Biochemist: The target is the flagellar secretion chaperone FliS: MTYNQINNVIQQYGQIANTGGVQDASPHKLVQMLLNGAIDRIASAKGHMLRGNIPEKTRFINSAINIIGGLRESVNKDRGGDLGQNLFSLYEYMETRLFDANLKNDPTLLDEVTNLIGEIREAWDQIPAEKRTMSYMQAASASMSAMAG

The starting minibinder is: MKTKEELLQIARDAYREMKEIEKTDPQQKSLEYKLADIIMGDAANEIIELEGLSDDEIDALYEEVKSGN

Predicted starting complex, target first:
Amino acid sequence: MTYNQINNVIQQYGQIANTGGVQDASPHKLVQMLLNGAIDRIASAKGHMLRGNIPEKTRFINSAINIIGGLRESVNKDRGGDLGQNLFSLYEYMETRLFDANLKNDPTLLDEVTNLIGEIREAWDQIPAEKRTMSYMQAASASMSAMAG
Amino acid sequence: MKTKEELLQIARDAYREMKEIEKTDPQQKSLEYKLADIIMGDAANEIIELEGLSDDEIDALYEEVKSGN
Repeated sequence: MTYNQINNVIQQYGQIANTGGVQDASPHKLVQMLLNGAIDRIASAKGHMLRGNIPEKTRFINSAINIIGGLRESVNKDRGGDLGQNLFSLYEYMETRLFDANLKNDPTLLDEVTNLIGEIREAWDQIPAEKRTMSYMQAASASMSAMAG
Repeated sequence: MKTKEELLQIARDAYREMKEIEKTDPQQKSLEYKLADIIMGDAANEIIELEGLSDDEIDALYEEVKSGN
């Protein structure tokens, strides 16, 4: 995947959504939207879990796992050094916790993953505008440094 | 304030984009494919909540999304 392909998708979806904020068609915006999408799916899964709707719970958990897996595969471990490997492992952990949450019907595991994504999102949102044109891996490494520091 | 028809069109457009991305990403691994899937799912979920759809009706909704233009 290249930055040009990412930008094309973001711009096309900006046209569909027809919102005033669509001009930010960066890889940073793509990751923001994926993090928000994962949080939303986990929240929906929790609601269905508490209501006993097993098919819908499973559908939303599987969708969240799929999003997180994509973020994990976008992390370039070789270029990110220790911080890249830590972020990769954090995403792997979250996928495992979501799988266990579904298997055990345990909403506290959903809450755990939501909190982790929230921390990643908060650090991601704090990346300065001049660094938001960086590759996903460079931006992810900067975000993880901010969380550690 | 989106209507059901506007939400359905959003879902159909997102599905069409997923099919276009598959031409260069046949394994469906790209982040842009996953974003299109998010947009389609969000629009469908709003319809599901507005109409209180059952599981069978949800399946029918997704079939309608995939078959429409």

Structural biologist: All structures and binding effects here are model predictions, so experiments might show something different.

Biochemist: What happens with the binder replacements E17R and L35F?

Structural biologist: The mutant ranks lower and is dropped. It reverses a charge in helix 1 and adds an aromatic ring in helix 2, but neither design docks reliably, so contacts cannot explain the difference.

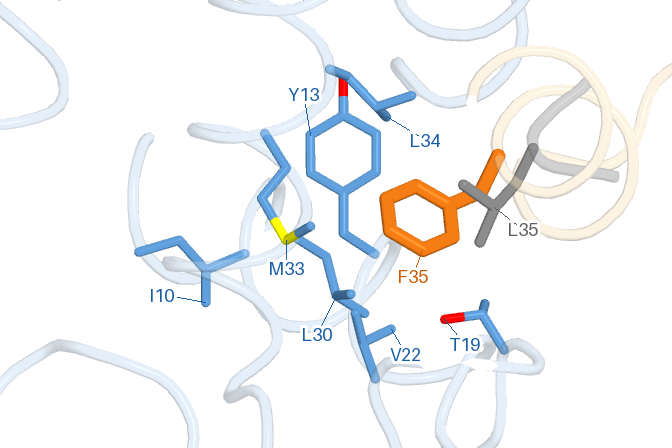
L35F near target Val22, Leu30 and Met33, with the old side chain gray, the new one orange and target residues blue. These views use one predicted model apiece and draw its polar contacts as dashes; the text follows the consensus of the predictions, so the two can differ.

Biochemist: And S30F with N45Y?

Structural biologist: Predicted binding is essentially unchanged. Aromatics replace small polar residues in a loop and helix 2, yet the binder's placement stays uncertain. The parent sequence stands.

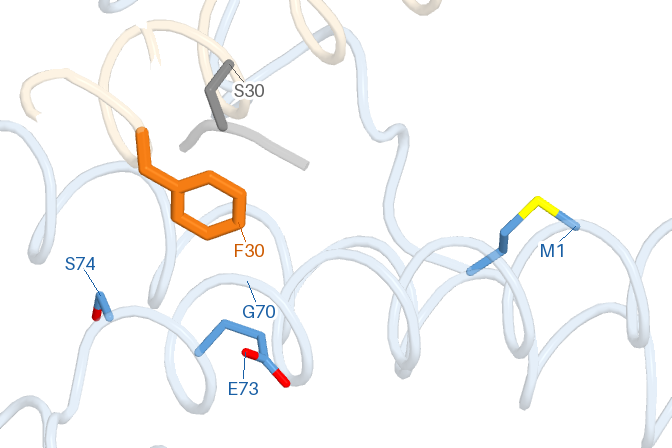
S30F with target Gly70, Glu73 and Ser74.

Biochemist: What about D37E and D55L?

Structural biologist: This pair is expected to help, and becomes the parent sequence. The binder now has a defined position on FliS. Neither Glu37 in helix 2 nor Leu55 in helix 3 touches the target consistently, so contacts explain little and neither earns sole credit.

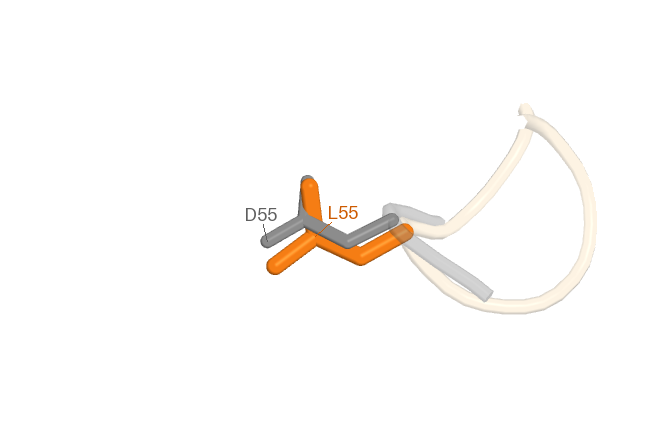
D55L, with the old binder overlaid on the new pose and no target residue near enough to draw.

Biochemist: How do L35W and A36Y fare?

Structural biologist: Predicted affinity falls sharply. In the parent sequence's helix 2, Leu35 nestles against target Val22, Leu30 and Met33, while Ala36 grazes Val22. Two large rings may overcrowd that hydrophobic patch, and the mutant has no reliable placement.

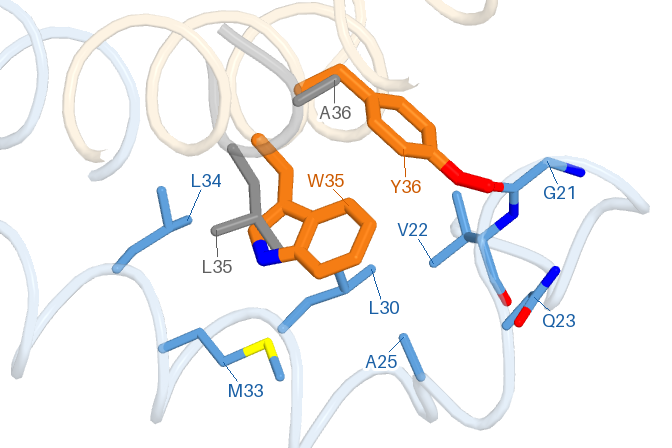
L35W and A36Y beside target Val22, Leu30 and Met33.

Biochemist: What does A36V do alongside D42A?

Structural biologist: The mutant ranks far lower, and its docking becomes uncertain. Asp42, in helix 2, rests on target Ile10 and forms a salt bridge with target Arg41, which alanine cannot make. Valine also adds bulk beside target Val22 and favors helices less than alanine. Either replacement could be responsible.

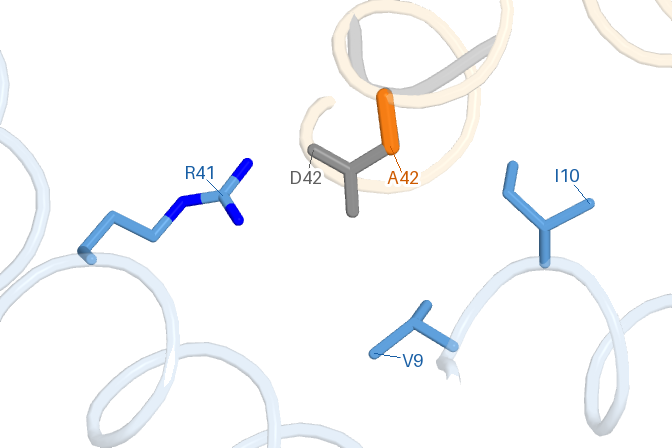
D42A near target Ile10 and Arg41, with the mutant overlaid on the earlier pose.

Biochemist: And A14L with E17Y, in helix 1?

Structural biologist: They are expected to hurt badly. Binder Ala14 only brushes target Tyr13, but Glu17 hydrogen-bonds to Tyr13 and the Val22 backbone, lying against both residues and Gly21. Losing that carboxylate could explain why no dependable pose remains, though the larger leucine may contribute.

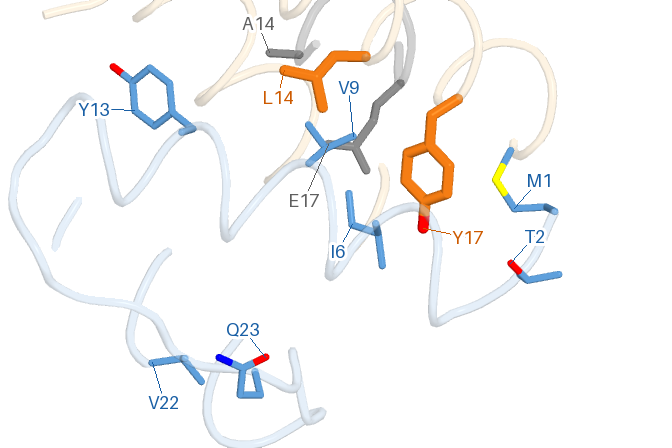
A14L and E17Y with target Tyr13, Val22 and Gln23.

Biochemist: How about D13V and I21F?

Structural biologist: Predicted binding is much weaker. In helix 1, Asp13 lightly touches target Tyr13 and Ile21 leans on target Gln23. The mutant cannot be placed with confidence; a poorly fitting ring or the lost charge might be why.

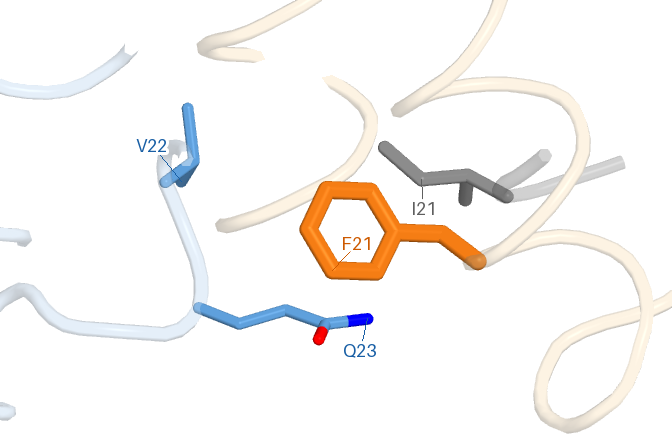
I21F beside target Val22 and Gln23.

Biochemist: What does I39K do alone?

Structural biologist: It is far inferior by the score. Ile39, in helix 2, sits against target Tyr13. Lysine brings a flexible, charged chain to that hydrophobic contact, a plausible reason the binder loses its defined position.

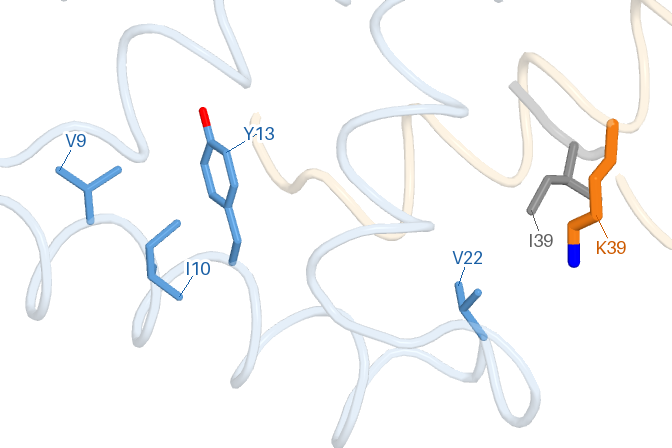
I39K with target Ile10, Tyr13 and Val22.

Biochemist: And E17V?

Structural biologist: Predicted affinity falls, and the pose becomes unreliable. Valine's side chain cannot make Glu17's hydrogen bonds to target Tyr13 and the Val22 backbone. As a lone replacement, it gives clearer evidence that the glutamate matters.

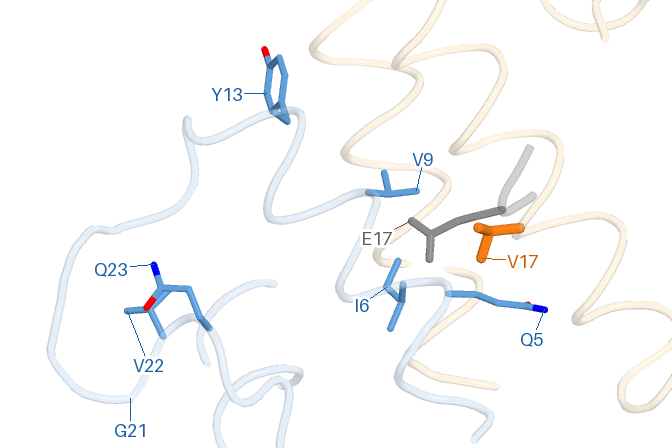
E17V with target Tyr13, Gly21 and Val22.

Biochemist: What about E17N together with I39M?

Structural biologist: That mutant ranks lower, again without settled docking. Both original residues touch target Tyr13. Asparagine can hydrogen-bond but is shorter than glutamate and uncharged, while methionine lacks isoleucine's branching. This pair alone cannot separate their effects.

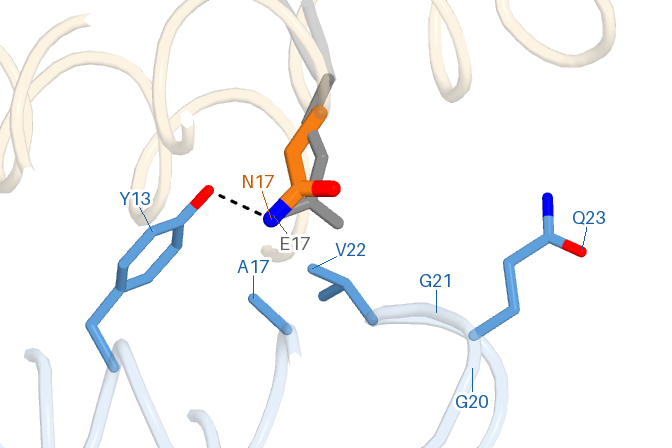
E17N near target Tyr13, Gly21 and Val22.

Biochemist: And I39M by itself?

Structural biologist: It is expected to hurt as well, and suffices to unsettle the pose, so the previous loss need not come from E17N. Hydrophobicity alone seems insufficient against target Tyr13; shape may count too. The parent sequence still carries only D37E and D55L.

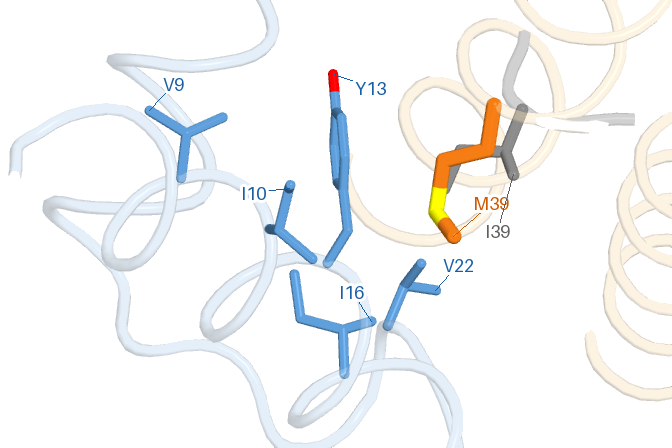
I39M with target Ile10, Tyr13 and Ile16.

Biochemist: What comes of G41E?

Structural biologist: Predicted affinity rises greatly, and this becomes the parent sequence. Binder Gly41 has no lasting target contact, whereas Glu41 forms a salt bridge with target Arg41 and a hydrogen bond to Ser63. Those bonds probably drive the gain, and glutamate should also steady helix 2. Elsewhere, binder Leu31 trades target Gly70 for Leu30, Ile38 gains target Leu34, and Leu55 reaches target Pro55, while Asp42 leaves target Ile10.

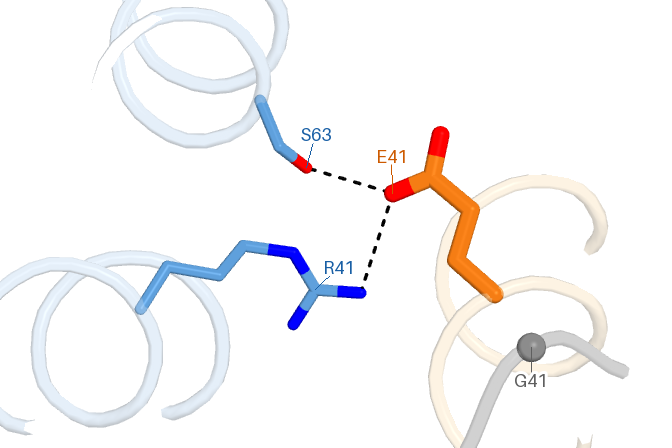
G41E with target Arg41 and Ser63.

Biochemist: How do E20R and K29N compare?

Structural biologist: They rank much lower and are discarded. Position 20, in helix 1, makes no regular target contact with either side chain, and the loop replacement removes only Lys29's faint touch on target Glu73. Yet the binder shifts, and its Glu17 and Leu35 both lose target Val22, including the backbone hydrogen bond. The damage looks indirect, perhaps from altered charge.

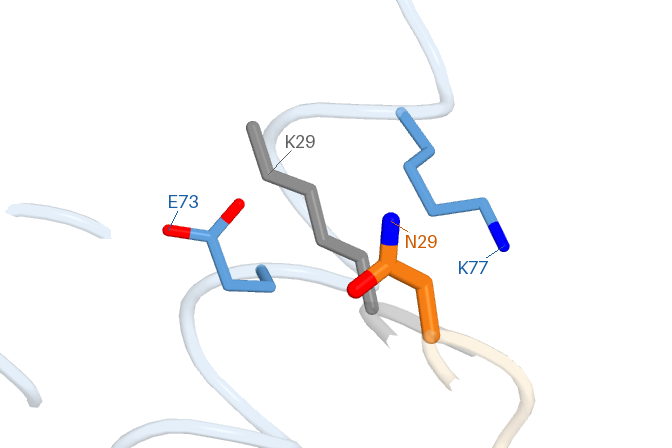
K29N near target Glu73 and Lys77.

Biochemist: What about I39L?

Structural biologist: It ranks about level, so the parent sequence keeps isoleucine. Leucine preserves the contact with target Tyr13. That suggests a branched hydrophobic side chain suits this spot, although lysine and methionine are judged on a binder lacking Glu41.

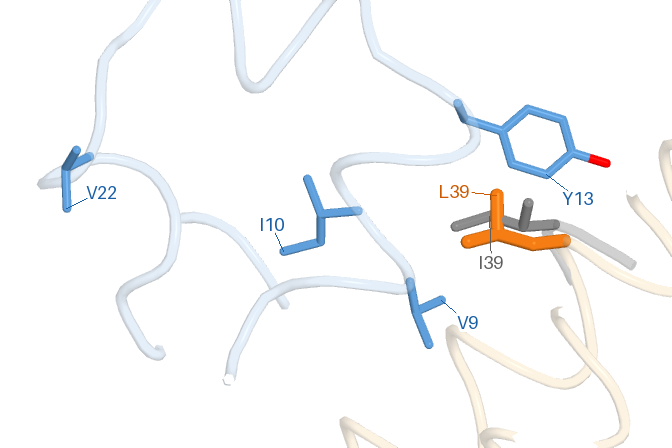
I39L with target Ile10, Tyr13 and Val22.

Biochemist: And I38Q with E49D?

Structural biologist: Predicted binding is stronger, and both replacements join the parent sequence. In helix 2, Ile38 lies against target Leu34, Arg41 and Ile67. Gln38 keeps only Leu34 of those packing partners, retains the backbone hydrogen bond to Arg41, and adds a hydrogen bond to the backbone of target Met33. Binder Leu35 also gains target Leu34. Position 49 stays off the interface before and after, so glutamine is the likelier cause, though it is not isolated.

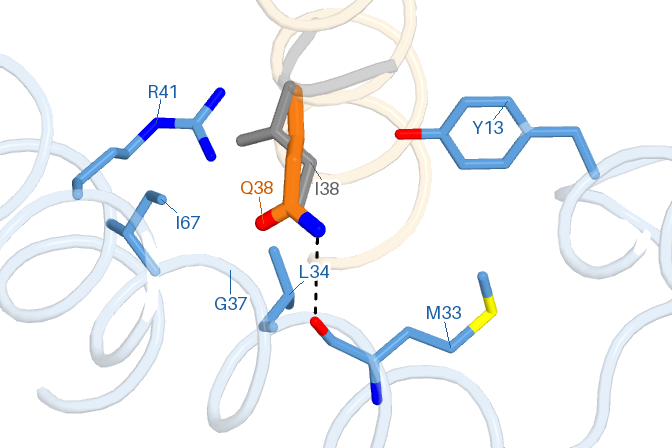
I38Q with target Met33, Leu34, Arg41 and Ile67.

Biochemist: What do L35M and D42H give?

Structural biologist: A mutant far inferior by the score, with no trustworthy pose. Binder Leu35 now covers target Val22, Leu30, Met33 and Leu34, and Asp42 touches target Tyr13 while pairing with Arg41. Methionine may fit that patch less snugly, and histidine lacks the negative charge for the salt bridge. Their shares are unknown.

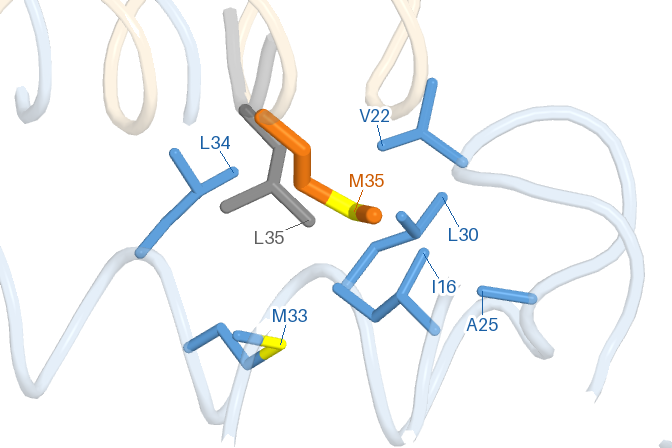
L35M near target Val22, Leu30, Met33 and Leu34, with the mutant overlaid on the earlier pose.

Biochemist: Which design comes out best overall?

Structural biologist: The one carrying D37E, I38Q, G41E, E49D and D55L. It ranks far above the start and has a confidently predicted interface: MKTKEELLQIARDAYREMKEIEKTDPQQKSLEYKLAEQIMEDAANEIIDLEGLSLDEIDALYEEVKSGN

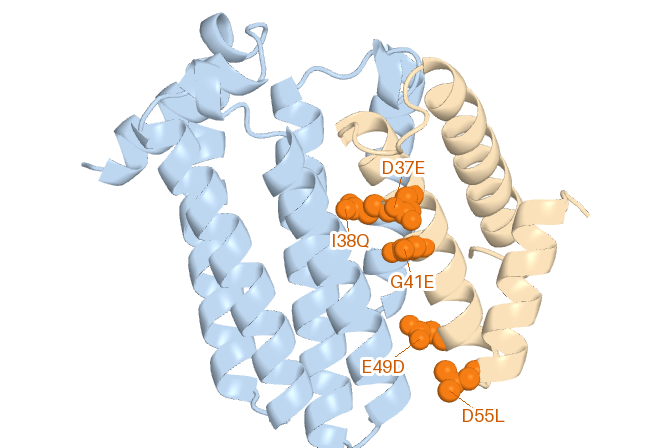
The whole final complex, with FliS pale blue, the binder pale orange and side chains that differ from the start as orange spheres.

Biochemist: So what does FliS want from a binder?

Structural biologist: The predictions favor an interface carried mainly by helix 2. Its hydrophobic side uses Leu31 and Leu35 against the target patch around Leu30 and Leu34, small Ala36 beside target Val22, and isoleucine or leucine at 39 against target Tyr13.

Its polar side favors acidic Glu41 and Asp42 facing target Arg41, with Glu41 the best-supported gain, and probably Gln38 to reach the target's Met33 backbone. Binder Lys34 and Glu37 hydrogen-bond to target Asn66, and Asn45 to target Arg59, though those bonds are not probed individually. Beyond helix 2, Glu17 holds the target's Val22 backbone, Ile21 meets target Gln23 and Leu55 meets target Pro55.

The predictions disfavor valine at binder position 17 and lysine or methionine at 39. Less certainly, since the evidence comes from paired replacements, they argue against replacing Leu35, enlarging Ala36, removing the charge of Asp42, or altering charges at the binder's periphery, as at 20 and 29.